Engineer: The nanobody covers a largely helical surface on an excisionase family DNA binding protein from Deinococcus. Here are the sequences.

Target: MPRRKQDSGRELVPLVYTVQEVLASLNLSRNSVLKLLKNGELSSQKFGRKWLVPREAVQTFLHRHAEGQDE

Starting nanobody: QVQLVESGGGVVQPGRSLRLSCAASGSISSIRLMGWYRQAPGKQRELVASILAPPFGTNYADSVKGRFTISRDNSKNTMYLQMNSLKPEDTAVYYCYALALRLVGSDDFRPENYWGQGTQVTVSS

Modelled complex:
């Protein structure tokens, strides 16, 4: 099966991330990230007690806020 | 406050290359996405390429995939757009863009959008 990510470069990048990885990379609080997961703004899959956040979900989240499309 | 300063635009022949630079200064630690938008005469502004905070990667408009490459030099707080195989339809004003996320209280945030002044790229025979 080819890589899920299109042309992300030659390095292997994780397809999913933990809440801790997301908050560290985005410099957001844990509560902020959990709120985004619970309200669906940050797409994710809950596996047991852990959230798994697809790389694509973070990309979509950032681009949604980048363009100010809601206004 | 974040300030963005573009450079590198110009007039080139089709098939040639240009490299745009965008230097960021100010409160840059809160930036989570940087990118390039362009606006051609008579058209709406469109996203060309973006680079997200590591490890979340890069994105490209379909029209520039394989020809343009976005990159970032964190030591210089500078983002680049390498534009190869330029075509007349790439003619536009190119704007540097940054999205910052600023924490608000204990469980919220404020997105802040910053734009550069624009740099003209003209691809003409």
């Amino acid at each position: 099966m080819p890589r899920r990510k299109q042309d992300s470069g030659r390095e292997l990048v994780p397809l999913v991330y933990t809440v801790q990885e997301v908050l560290a990379s985005l410099n957001l609080s844990r509560n902020s990230v959990l709120k985004l997961l619970k309200n669906g703004e940050l797409s994710s899959q809950k596996f047991g007690r852990k959230w798994l956040v697809p790389r694509e979900a973070v990309q979509t989240f950032l681009h949604r806020h980048a363009e100010g499309q809601d206004e | 406050q974040v300030q963005l300063v573009e450079s590198g635009g110009g007039v080139v022949q089709p098939g040639r290359s240009l490299r745009l630079s965008c230097a960021a200064s100010g409160s840059i630690s809160s930036i989570r996405l940087m990118g390039w938008y362009r606006q051609a005469p008579g058209k709406q502004r469109e996203l060309v390429a973006s680079i997200l905070a590591p490890p979340f990667g890069t994105n490209y408009a379909d029209s520039v995939k394989g020809r343009f490459t976005i990159s970032r030099d964190n030591s210089k707080n500078t983002m680049y757009l390498q534009m190869n195989s330029l075509k007349p339809e790439d003619t536009a004003v190119y704007y540097c863009y940054a999205l910052a996320l600023r924490l608000v209280g204990s469980d919220d945030f404020r997105p802040e959008n910053y734009w550069g002044q624009g740099t003209q790229v003209t691809v003409s025979s």

What is that surface like?

Analyst: Leucines and aromatic residues mingle with polar side chains on the helices and adjoining loops. All structures and outcomes here are computed, not measured, with each effect drawn from comparing predicted interfaces. Numbering runs sequentially along each chain, without an antibody scheme.

Engineer: With the starting design as the current lead, what does Arg32→Lys + Leu103→Phe do to the nanobody?

Analyst: The mutant is a comparable predicted binder, so neither edit stays. In CDR1, Arg32 touches the target's Leu26 and hydrogen-bonds to its backbone, while Leu103 in CDR3 rests on target Leu28. The edits preserve charge and hydrophobicity respectively, though the new contacts are uncertain.

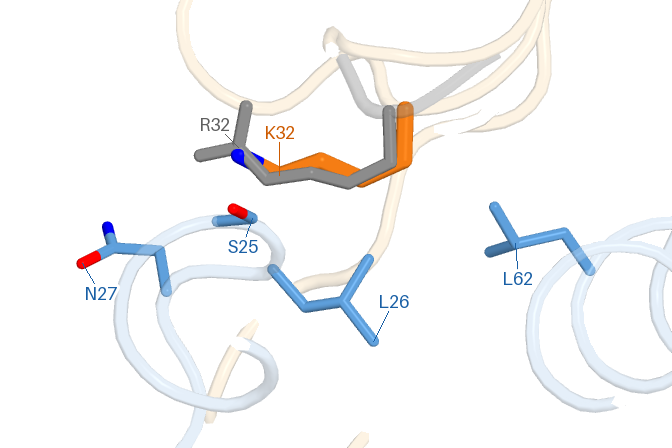
Arg32→Lys near target Leu26 and Leu62, with the old side chain gray, the new one orange and target residues blue. In every panel, a dashed line is a polar contact in that particular model; the discussion ignores those that don't recur across predictions.

Engineer: What about Phe56→Ser + Phe109→Val?

Analyst: That is a poorer predicted binder. Phe56 in CDR2 sits among the target's Tyr17, Ser25, Leu26 and Val58, and Phe109 in CDR3 among its Leu28, Leu36, Phe61 and His65. The mutant cannot be placed reliably, but smaller side chains probably leave these patches underfilled.

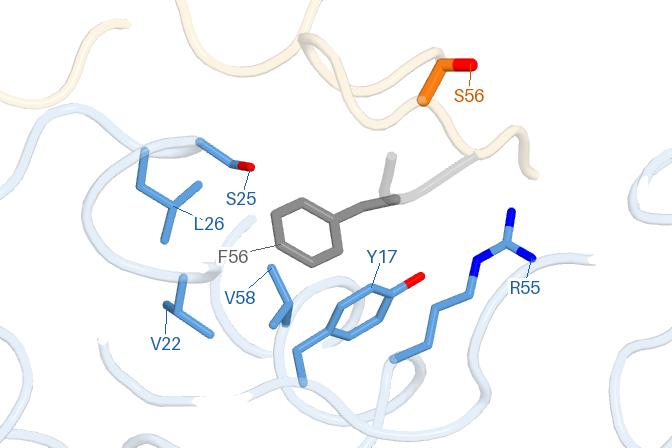
Phe56→Ser, laid onto the earlier design's pose, near target Tyr17, Leu26 and Val58.

Engineer: And Asn113→His, in CDR3?

Analyst: Predicted binding is essentially unchanged. Asn113 only grazes the target's His65 and Ala66. Histidine settles against Ala66 without evident benefit, and the current lead stands.

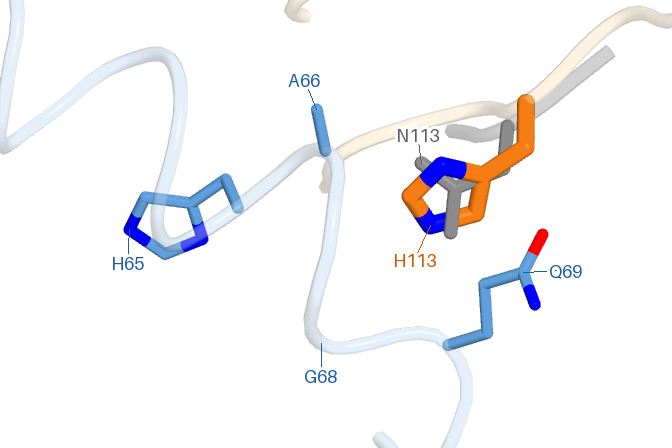
Asn113→His near target His65 and Ala66.

Engineer: How does Tyr97→Phe + Asn113→Asp fare?

Analyst: It makes a poorer predicted binder. Tyr97 in CDR3 lies against the target's Ala66 and hydrogen-bonds to its backbone. Losing the hydroxyl could hurt, as could the new negative charge at 113, but the mutant's arrangement is unclear.

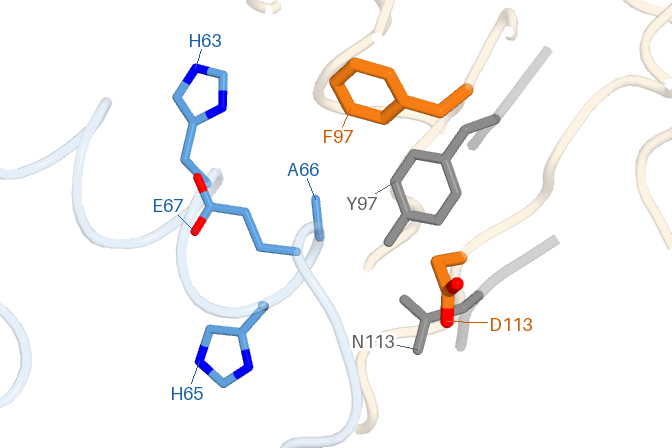
Tyr97→Phe + Asn113→Asp near target His65, Ala66 and Glu67.

Engineer: What happens with Asp107→Gly?

Analyst: The mutant is about as good a predicted binder and is not adopted. Asp107 in CDR3 leans on the target's Asn31. Glycine's position is uncertain, but that side-chain contact seems dispensable here.

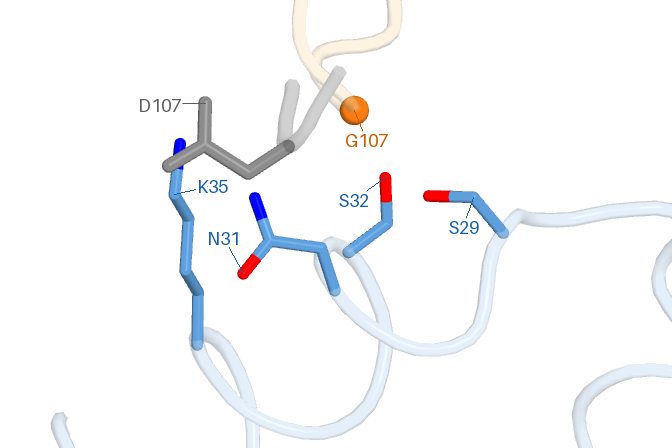
Asp107→Gly near target Asn31 and Lys35.

Engineer: And Pro54→Lys, in CDR2?

Analyst: A poorer predicted binder results. Pro54's backbone hydrogen-bonds to the target's Ser25. No dependable pose emerges with lysine, though proline's rigid ring may be what shapes the loop for that bond.

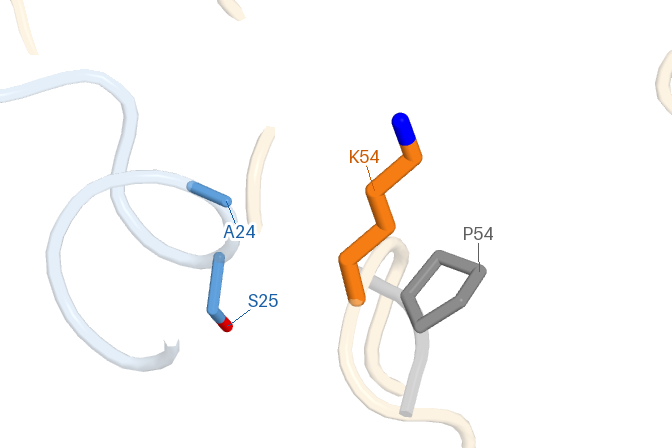
Pro54→Lys near target Ala24 and Ser25.

Engineer: What does Ser106→Leu do?

Analyst: It gives a similar predicted binder, leaving the current lead in place. This CDR3 serine bonds to the target's Ser29 through its backbone, which leucine might also do, although its placement is unresolved.

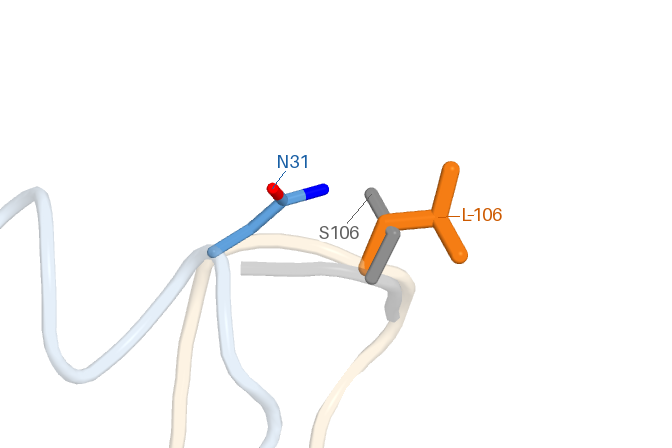
Ser106→Leu near target Asn31.

Engineer: What about Arg32→Ala?

Analyst: This is a better predicted binder and becomes the current lead. Arginine's contacts with target Leu26 vanish, and alanine meets target Leu62 instead. The nanobody's Phe56 gains contact with target Val22 and its Leu103 with target Ser29, while its Asp108 loses a backbone hydrogen bond to target Ser32. A small nonpolar group may suit these leucines better than a long, charged one.

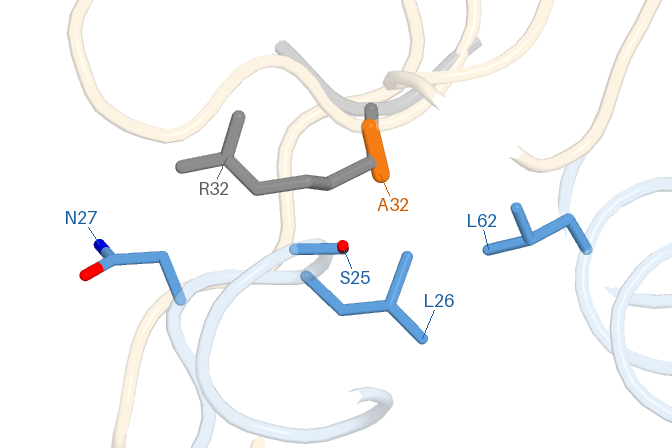
Arg32→Ala near target Leu26 and Leu62.

Engineer: How about Leu99→Val + Leu103→His?

Analyst: The mutant is a far poorer predicted binder. In CDR3, Leu99 covers the target's Leu62 and His65, and Leu103 its Leu28 and Ser29. Shortening one and making the other polar plausibly spoils that packing, though the new contacts are unknown.

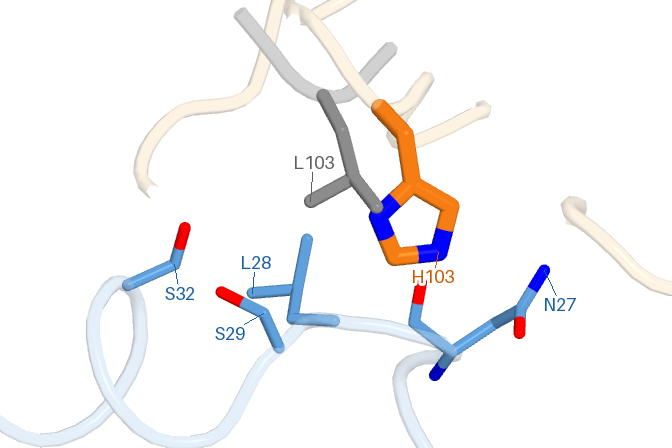
Leu103→His near target Leu28 and Ser29.

Engineer: And Leu33→Phe + Ser50→Pro + Leu99→Pro?

Analyst: Those edits yield a much poorer predicted binder. Leu33 in CDR1 touches the target's Leu62, His63 and Ala66, and Ser50 in CDR2 hydrogen-bonds to that His63. Proline lacks serine's hydroxyl and could distort the strands at 50 and 99. With no trustworthy pose, the cause stays open.

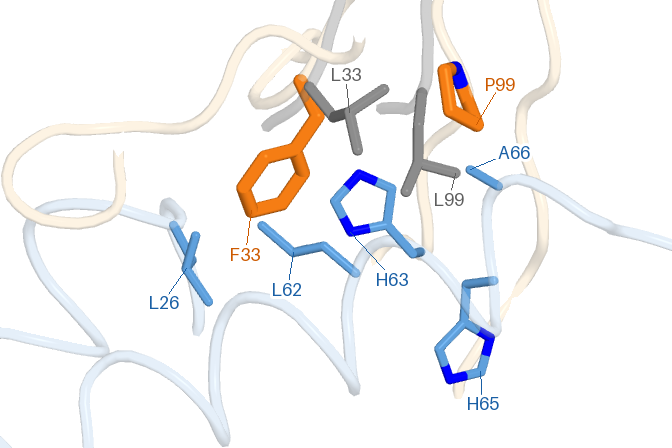
Leu33→Phe + Leu99→Pro, laid onto the earlier design's pose, near target Leu62, His63 and His65.

Engineer: What comes of Tyr97→Met + Leu99→Phe + Asp108→Ser?

Analyst: A far poorer predicted binder. Serine cannot keep Asp108's salt bridge to the target's Lys35, methionine replaces the ring against target Ala66, and phenylalanine may crowd target Leu62. Any of these could matter, as the mutant's geometry is uncertain.

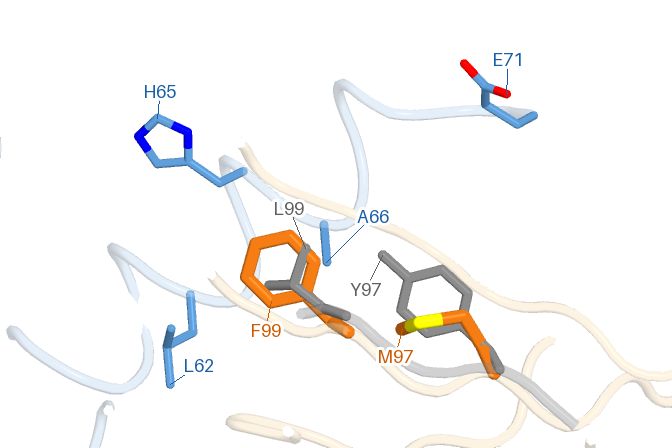
Leu99→Phe + Tyr97→Met near target Leu62, His65 and Ala66.

Engineer: How does Asp107→Ser + Asn113→His compare?

Analyst: It is a better predicted binder, and both edits enter the current lead. Serine touches the target's Asn31 as aspartate does, and histidine, like asparagine, only brushes target His65 and Ala66. The contacts don't explain the gain, and His113 alone makes little difference in the starting design.

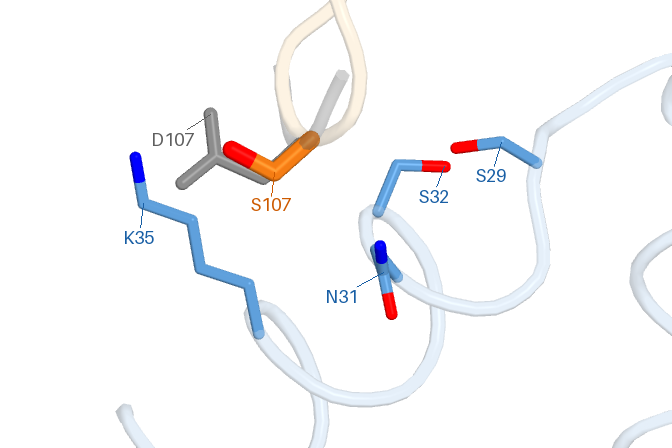
Asp107→Ser near target Asn31 and Lys35.

Engineer: What about Leu52→Met + Asn59→Arg + Ser107→Asp?

Analyst: The mutant is a better predicted binder and takes over as the current lead. In CDR2, Met52 keeps leucine's contacts with target Gln59 and Leu62 and also reaches His63, which Arg59 touches as asparagine does. The restored Asp107 now forms a salt bridge with target Lys35. The nanobody's Pro55 gains a backbone hydrogen bond to target Arg55, while its Ala32 leaves target Leu62. Methionine's flexible reach and the charge pairing may both help, but no edit is isolated.

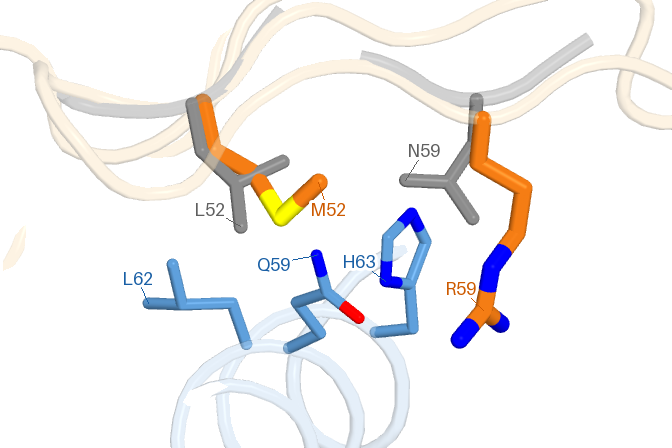
Leu52→Met + Asn59→Arg near target Gln59, Leu62 and His63.

Engineer: And Leu33→Trp + Pro54→Thr + Asp107→Ser?

Analyst: That combination is a much poorer predicted binder. Tryptophan extends leucine's contacts to target Ala66, but Thr54 touches target Ser25 without the backbone hydrogen bond, and Ser107 loses the bridge to Lys35. The nanobody's Ser50 and Met52 also let go of target His63, suggesting that CDR2 shifts.

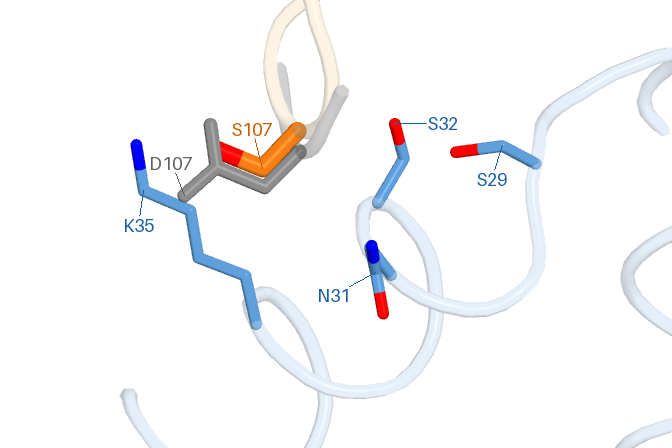
Asp107→Ser near target Asn31 and Lys35.

Engineer: What does Leu33→His + Pro55→Phe + Gly57→Glu do?

Analyst: It produces a far poorer predicted binder. Where glycine barely reaches target Arg55, Glu57 forms a salt bridge, also hydrogen-bonding to target Tyr17 and Gln59. However, the nanobody's residues 33, 50 and 52 lose target His63, and its Pro54 and Phe55 lack the backbone bonds to target Ser25 and Arg55. The new polar contacts apparently cannot compensate.

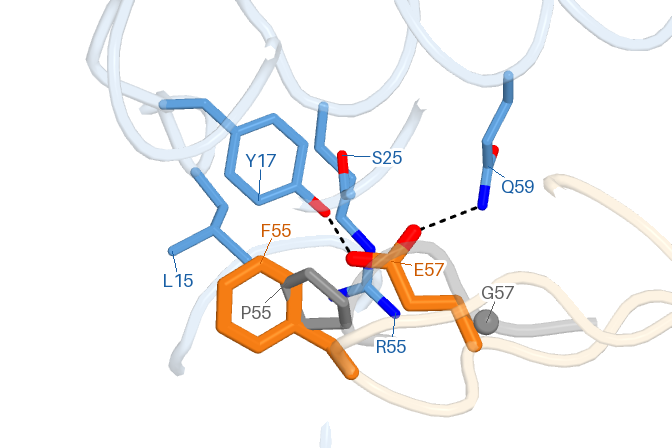
Pro55→Phe + Gly57→Glu near target Tyr17, Arg55 and Gln59.

Engineer: How about Leu33→Ile + Pro54→Leu + Asp108→Lys?

Analyst: As a predicted binder, it is far poorer. Isoleucine keeps the contacts with target Leu62 and His63, but Leu54 meets target Ser25 without the backbone hydrogen bond. Lys108 loses the salt bridge and hardly touches target Lys35, whose like charge probably repels it.

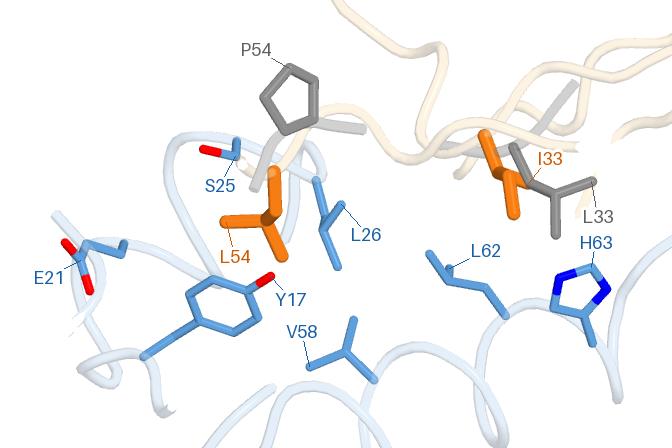
Leu33→Ile + Pro54→Leu near target Ser25, Leu62 and His63.

Engineer: And Ser50→Tyr + Pro55→Trp + Phe56→Trp?

Analyst: This mutant is a much poorer predicted binder. Tyr50 still hydrogen-bonds to target His63, and Trp56 adds bonds to target Ser25 and Arg55 while leaving Leu26. Trp55 loses target Tyr17, the nanobody's Leu33 and Met52 lose His63, and its Pro54 loses the backbone bond to Ser25. The larger rings may push CDR2 out of position.

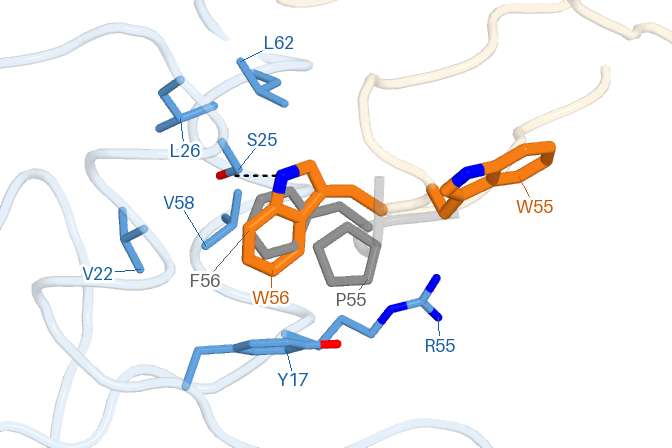
Phe56→Trp + Pro55→Trp near target Tyr17, Ser25 and Arg55.

Engineer: Which design comes out best overall?

Analyst: The one carrying Arg32→Ala + Leu52→Met + Asn59→Arg + Asn113→His. It is a far better predicted binder than the start, with a confidently modelled interface.

Final nanobody: QVQLVESGGGVVQPGRSLRLSCAASGSISSIALMGWYRQAPGKQRELVASIMAPPFGTRYADSVKGRFTISRDNSKNTMYLQMNSLKPEDTAVYYCYALALRLVGSDDFRPEHYWGQGTQVTVSS

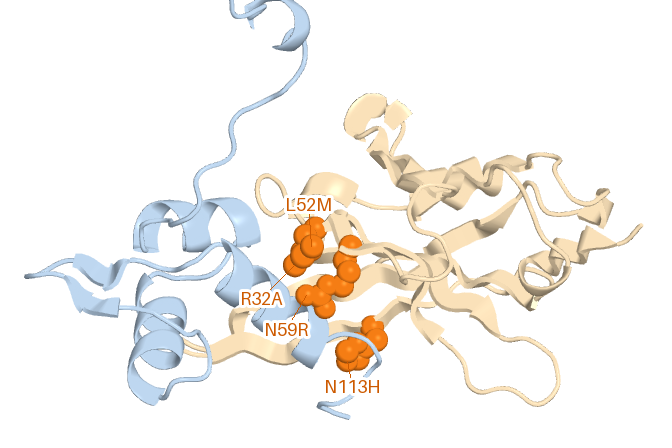
The whole final complex, with the target pale blue, the nanobody pale orange and side chains that differ from the start as orange spheres.

Engineer: So what does this target want from a binder?

Analyst: The predictions favor hydrophobic cover: the nanobody's Phe56 against target Tyr17, Leu26 and Val58, its Phe109 and Leu103 around target Leu28, and its Leu33, Met52 and Leu99 around target Leu62. They also favor a small side chain at nanobody position 32, Ser50 bonding to target His63, Pro54 for the backbone bond to target Ser25, and aspartates at 107 and 108 facing target Lys35.

They argue against replacing Pro54, shrinking the phenylalanines, loading CDR2 with bulky rings or putting positive charge opposite Lys35. Apart from the alanine at 32 and the proline at 54, most of these preferences rest on combined edits and remain tentative.